# Tuning a minibinder against 3-hydroxyisobutyrate dehydrogenase

The target is 3-hydroxyisobutyrate dehydrogenase from *Zizania palustris*.

Target sequence: MMLDAPMSGGVPAAEAGKLTFMVAKICNNMAMAISMLGVSEAFTLGQHLGIKHSVLTDIFNCSSARCWSSNTYNPVPGVMLGVPSSRNYDGGFTSKLMAKDLGLAMASASGVGFKCLIGSQALEIYRKLCDDGCELKDYSCAFRHYYASKDEK

Starting binder: SERERIFEEASEGAGDVQELEQLIDATTDPEERAELRRQYNQRWEETADVMMDAINNGYVTMAEFLSQ

The two are predicted to dock like this:
């Protein structure tokens, strides 16, 4: 099931209210930001160890690391057709919006006394991505900006 | 009140985002889908800004948004 399905979090929108839908999507998007960064970094490690990104994608998608970021929304240019990474990171969920969602997630966590260890790092990463001129690119562009060699850009 | 205006504005935006998501899911034409995605992203940004500004200025907490 796609993470952006109308019944996010398993609660029908009519029963949960419109604001609950928005908050659930903010939590979902924090998980997706962390997942995208994790997949990007792991793919880069594997590449440095001599494994092509396409092979790593195949292995992940047959293994316990399989997730939406590897199977449906792969961040590596040319590995998966029909995703923003194979169209110059255009036409997706922008890094600017991801940074805003992470900001809301951190503010919410602070308000309830919960410390997001990985989420706070993801926020800093996406804010810098925006400062570096990538705010309108799909949030998966973190791969190209932080991990790709200059020949892969 | 300012709190009532904030909840109304955020609720309207969240509803619009939800409707746009449903339209995107139901649309197969690539150009139509891309335009709906642009509208979705814009409406999401507007709604997130309202919520963040209200939280930062101390008008509401995220828990209070959920009680709506």
């Amino acid at each position: 099931m796609m993470l952006d399905a109308p019944m996010s979090g398993g609660v029908p929108a009519a029963e949960a209210g419109k604001l609950t839908f928005m908050v659930a999507k903010i939590c979902n998007n924090m998980a997706m930001a962390i997942s995208m960064l994790g997949v990007s970094e792991a793919f880069t490690l594997g590449q440095h160890l001599g494994i092509k990104h396409s092979v790593l994608t195949d292995i992940f998608n047959c293994s316990s690391a399989r997730c939406w970021s590897s199977n449906t929304y792969n961040p590596v240019p040319g590995v998966m057709l029909g995703v923003p990474s194979s169209r110059n990171y255009d036409g997706g969920f922008t890094s600017k919006l991801m940074a805003k969602d992470l900001g809301l997630a951190m503010a919410s966590a602070s308000g309830v006394g919960f410390k997001c260890l990985i989420g706070s790092q993801a926020l800093e990463i996406y804010r810098k991505l925006c400062d570096d001129g990538c705010e309108l690119k799909d949030y998966s562009c973190a791969f190209r900006h932080y991990y790709a060699s200059k020949d892969e850009k | 009140s300012e709190r009532e205006r904030i909840f109304e504005e955020a609720s309207e935006g969240a509803g619009d985002v939800q409707e746009l998501e449903q339209l995107i899911d139901a649309t197969t034409d690539p150009e139509e889908r891309a335009e709906l995605r642009r509208q979705y992203n814009q409406r999401w940004e507007e709604t997130a800004d309202v919520m963040m500004d209200a939280i930062n200025n101390g008008y509401v907490t995220m828990a209070e948004f959920l009680s709506q």

All structures and changes in binding described here are computed predictions, with nothing measured.

## The second helix and its neighbours

M52Q, in the binder's second helix, leaves predicted affinity about the same, so the starting design remains the baseline. Methionine lies across target G103, L104 and A107, while glutamine keeps only L104. The wider nonpolar contact apparently adds little.

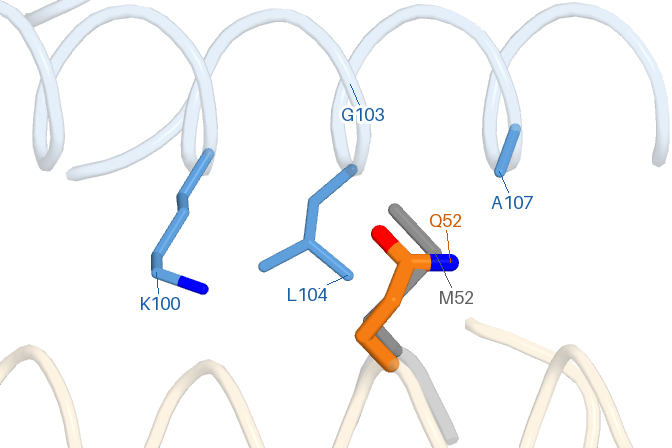
M52Q beside target K100, G103, L104 and A107, with the old side chain gray, the new one orange and target residues blue. Each close-up shows one of several predicted models, with close polar atoms joined by dashes; the text counts only contacts that most of the models share.

N41H, in the same helix, ranks lower and is dropped. Asparagine hydrogen-bonds to the backbone of target G92 and rests against L97, whereas histidine cannot be placed reliably. A backbone partner demands precise geometry, which the larger ring may be unable to supply.

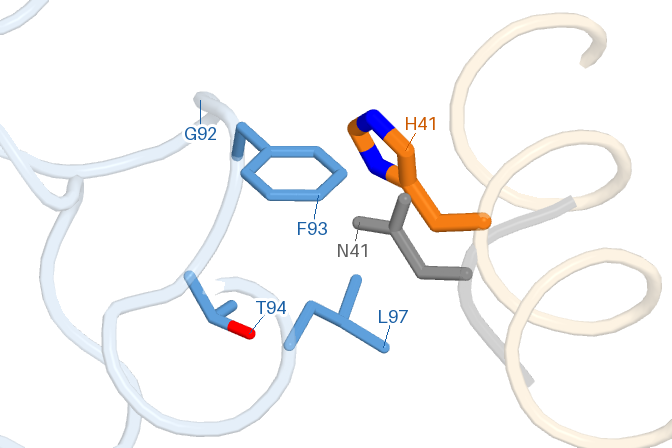
N41H with target G92, F93, T94 and L97.

With S11W in the first helix and W44L, T47F and M51Y in the second, computed binding goes down and the baseline stays. Binder W44, T47 and M51 all meet target M22, W44 also hydrogen-bonds to target D101, and S11 grazes target K18 and L19. The variant's pose is uncertain. The added aromatic rings might crowd this surface, but no single substitution can be blamed.

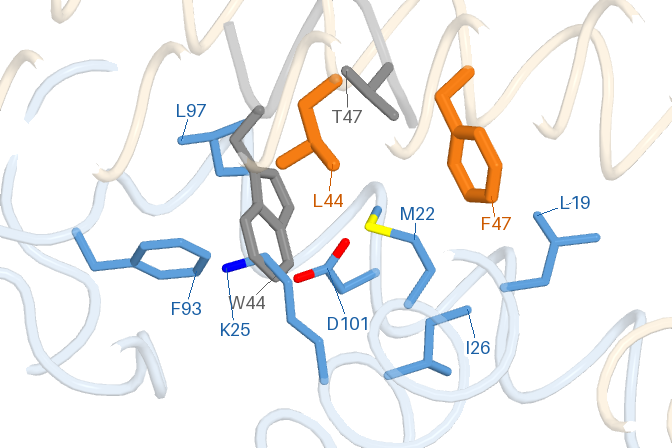
W44L and T47F among target L19, M22, K25, F93, L97 and D101.

## The first and third helices

E21F in the first helix plus M62S in the third is predicted to bind worse and is set aside. Binder E21 forms a salt bridge with target K25, and M62 sits against target V23 and S108. The new pose is unreliable, but phenylalanine has no charge to pair with lysine and serine lacks methionine's reach, so either could matter.

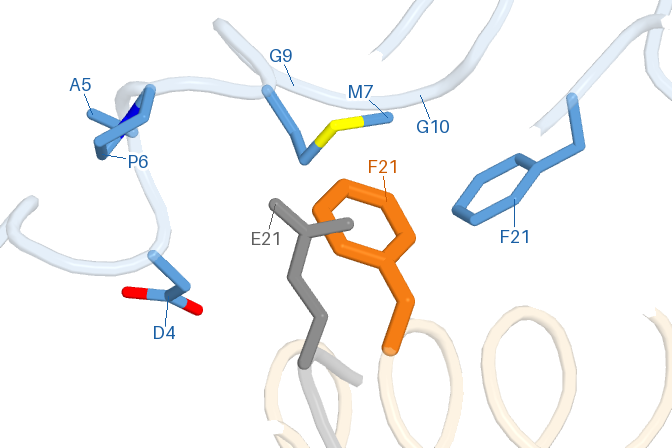
Binder substitution E21F near target D4, M7, G10 and F21.

A10F, in the first helix, also ranks below the baseline and is not kept. Alanine only brushes target L19, and the model gives no dependable placement for phenylalanine. One possibility is that there is too little room for a ring.

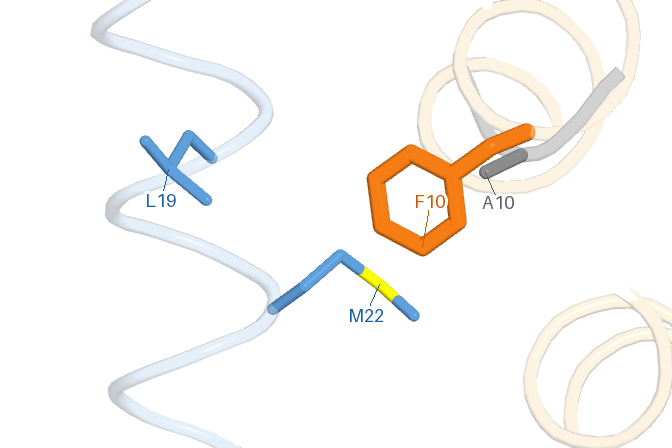
A10F next to target L19 and M22.

For F65Y, in the third helix, computed binding holds steady, as does the baseline. Both rings lie against target L19, so the added hydroxyl seems tolerated. Binder E21 picks up a contact with target F21, to no evident benefit.

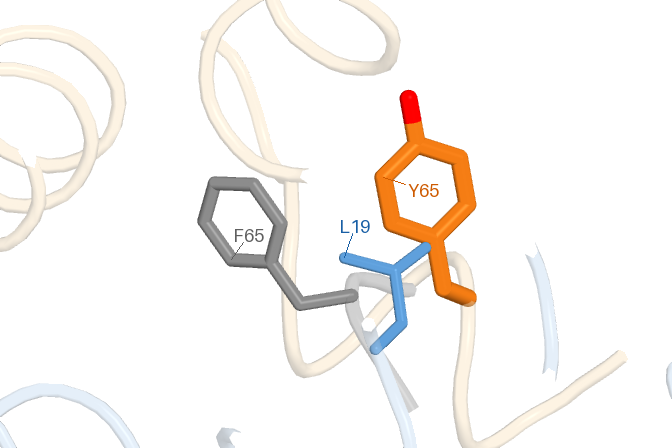
F65Y beside target L19, with the old binder superimposed on the new pose.

## Around target M22, V23 and the G92 loop

W44F ranks level with the baseline and is not adopted. Tryptophan contacts target M22, K25, F93 and D101, donating a hydrogen bond to the aspartate. Phenylalanine touches only M22 and D101 and cannot form that bond. This suggests that tryptophan's size and donor group are dispensable.

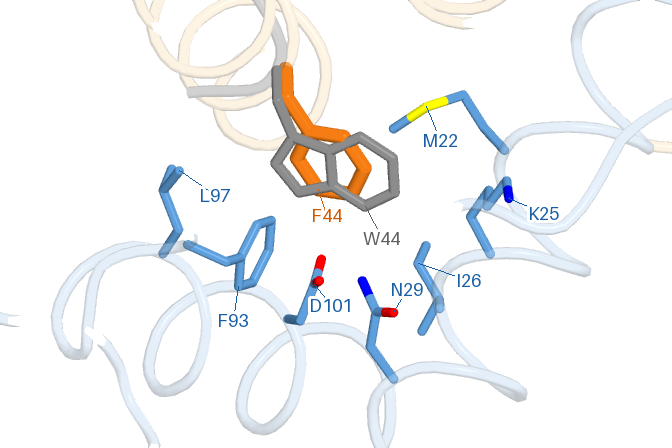
W44F among target M22, K25, F93, L97 and D101.

L66N, in the third helix, makes no real difference to predicted affinity, and leucine stays. Leucine rests on target T20 and V23, while asparagine keeps V23 and hydrogen-bonds to T20. The polar interaction may simply offset the lost hydrophobic one. Binder F7 also gains a contact with target V11.

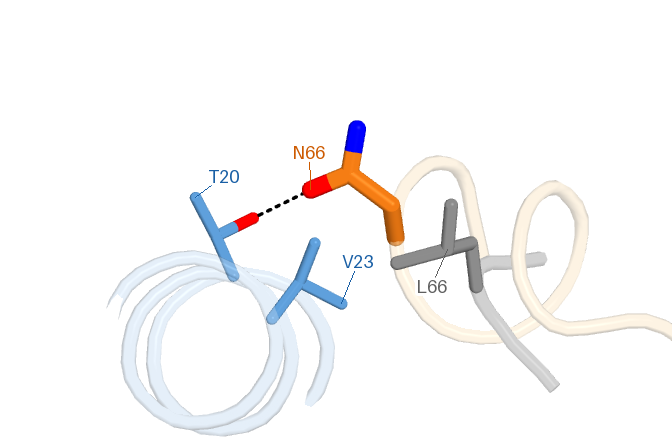
L66N with target T20 and V23.

R37Q, in the second helix, is predicted to bind better and becomes the baseline. Arginine only skims target D4, G91 and G92, whereas glutamine settles against G92. Glycine leaves the loop's backbone exposed, and a shorter, neutral side chain plausibly fits there more comfortably.

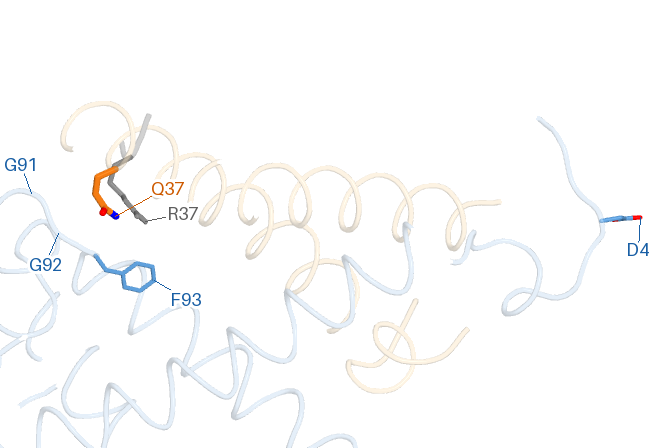
R37Q near target D4, G91, G92 and F93.

## Position 11 and the second helix

Combining R3L, E4Y and S11Y in the first helix with F65I lowers predicted affinity, and the set is discarded. Neither L3 nor Y4 holds a steady contact. In this baseline, binder S11 hydrogen-bonds to the backbone of target E15. Tyrosine still touches E15 and L19 but loses that bond.

Meanwhile I65 hardly reaches target L19, and binder T47 leaves target M22. New contacts, including a hydrogen bond from binder Y40 to target K25, evidently do not compensate, though the individual effects cannot be separated.

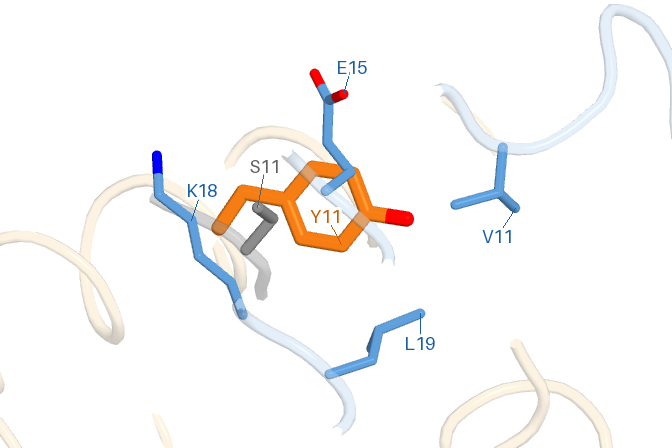
S11Y with target V11, E15, K18 and L19.

S11N together with W44K raises predicted affinity, and both enter the baseline. N11 keeps target L19 but gives up E15, so that backbone bond is not essential. K44 lays its carbon chain against target M22 and L97 and forms a salt bridge with D101. Elsewhere, binder A14 gains target L19 and E45 packs against target K96, while M62 loses target L104.

Lysine looks well suited to a nonpolar patch with an acidic residue beside it. That is an attractive explanation, but neither substitution is tested alone.

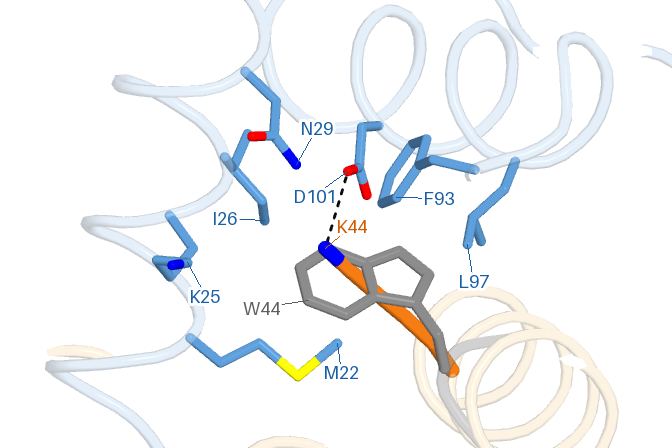
W44K among target M22, K25, F93, L97 and D101.

Q37R ranks far lower, so glutamine stays. Q37 sits against target G92, and restoring arginine leaves the pose uncertain. The direction agrees with R37Q, but the starting design accommodates arginine, so the size of the penalty may depend on the intervening substitutions. The contacts do not settle this.

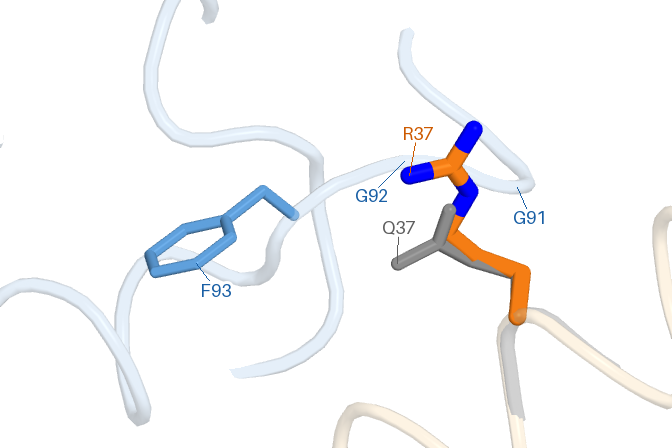
Q37R near target G91, G92 and F93, with the variant superimposed on the earlier pose.

## Target K18, L19 and the periphery

With Q18M, in the first helix, computed binding goes up, giving a new baseline. Glutamine makes only glancing contact with target K18 and F21 at this stage. Methionine packs against both, and binder N11 gains K18 too. A flexible nonpolar side chain likely suits the phenyl ring and the lysine's carbon chain better than an amide does.

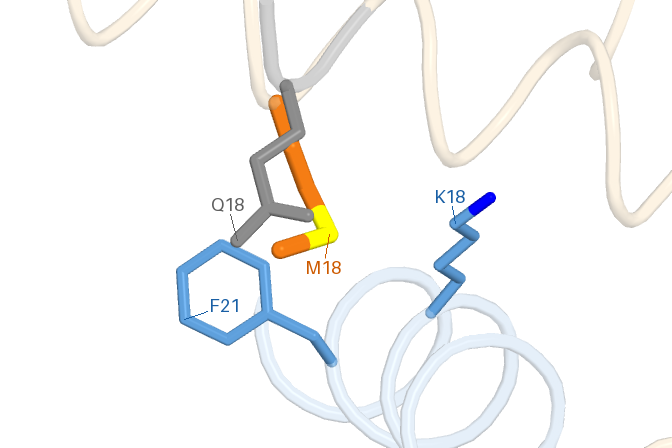
Binder substitution Q18M with target K18 and F21.

Q42E, in the second helix, leaves the ranking essentially unchanged and is not taken up here. Neither side chain contacts the target steadily, which fits the lack of an effect.

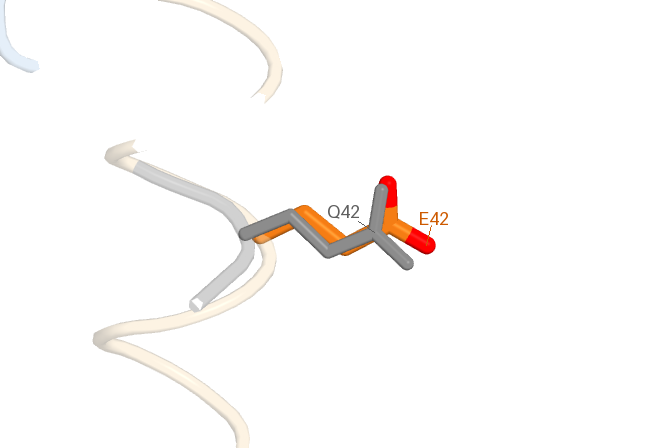
Q42E, with no target residue close enough to be drawn.

G15P with D49N is predicted to bind far worse, and neither is kept. Binder G15 lightly touches target K18 from the first helix, and D49 forms a salt bridge with target K100 from the second. The variant has no trustworthy pose. Proline can disrupt a helix and asparagine removes the charge, so either or both could be responsible.

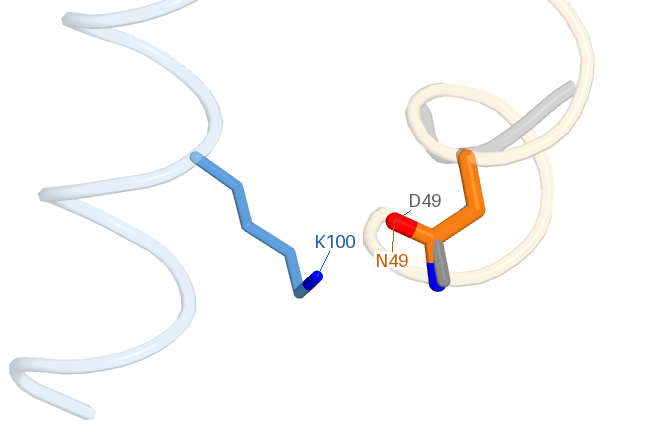
D49N near target K100, with the variant superimposed on the earlier pose.

F7I, P30E, Q42E and Y59T together rank higher and are all carried forward. I7, in the first helix, just reaches target L19. E30 and E42 in the second helix and T59 in a loop have no steady target contact. Binder M51 and F65 both gain packing against L19, hinting at an indirect improvement in fit. Q42E is neutral alone, and the credit cannot be assigned further.

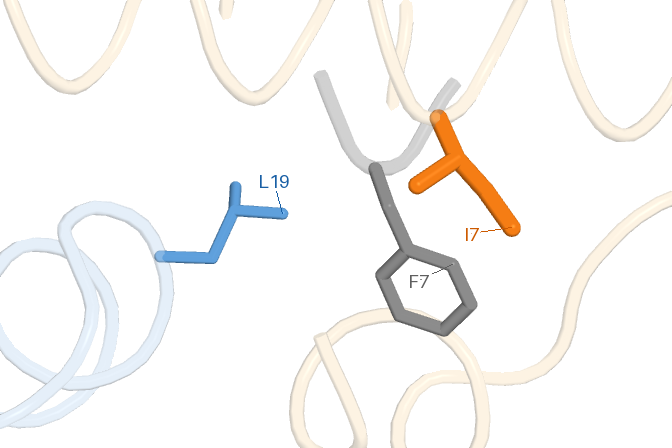
F7I beside target L19.

For F65L, predicted affinity is lower, so phenylalanine stays. Its ring lies against target L19, which leucine scarcely reaches, and binder M51 loses L19 as well. With tyrosine tolerated and isoleucine also making poor contact, an aromatic ring seems the better shape here.

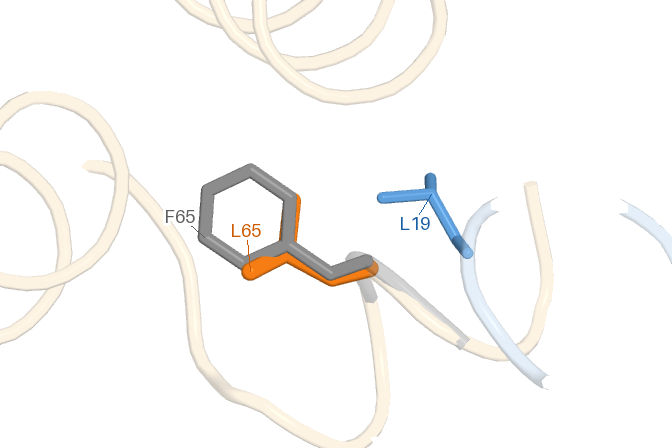
F65L beside target L19.

## What the target wants from a binder

The best design carries F7I, S11N, Q18M, P30E, R37Q, Q42E, W44K and Y59T. It ranks far higher than the start, with a confidently predicted interface.

Final binder: SERERIIEEANEGAGDVMELEQLIDATTDEEERAELQRQYNERKEETADVMMDAINNGTVTMAEFLSQ

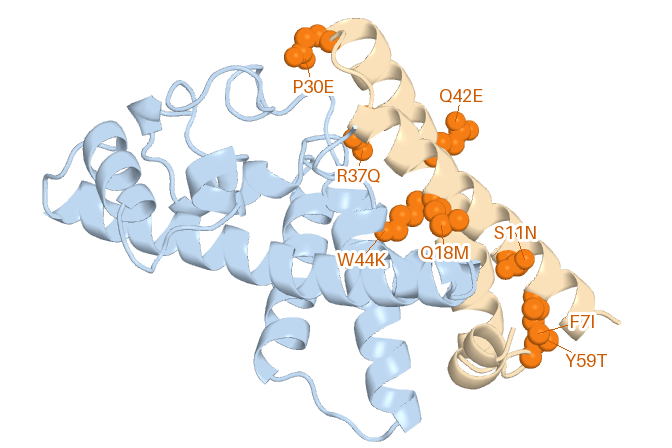
The final complex, with the target pale blue, the binder pale orange and side chains that differ from the start as orange spheres.

The predictions favor close nonpolar coverage of the target stretch from K18 to V23. Binder N11, A14, T47, M51, M62 and F65 contribute to it. The clearest preferences are methionine over glutamine at binder position 18, against target K18 and F21, and an aromatic ring at 65, against target L19.

At the target's G92 loop, they favor neutral amides: binder Q37 for packing and N41 for the backbone hydrogen bond. The modelled interface also pairs complementary charges, with binder E21, K44, E45 and D49 meeting target K25, D101, K96 and K100, respectively. These pairs look worth preserving, although no variant isolates their value. Binder positions 42, 52 and 66 tolerate the polar replacements tried.

Avoid arginine at binder position 37, histidine at 41, phenylalanine at 10 and leucine at 65, each of which lowers predicted affinity by itself. Large aromatics at 11 and proline at 15 also warrant caution, though that evidence comes only from combined substitutions.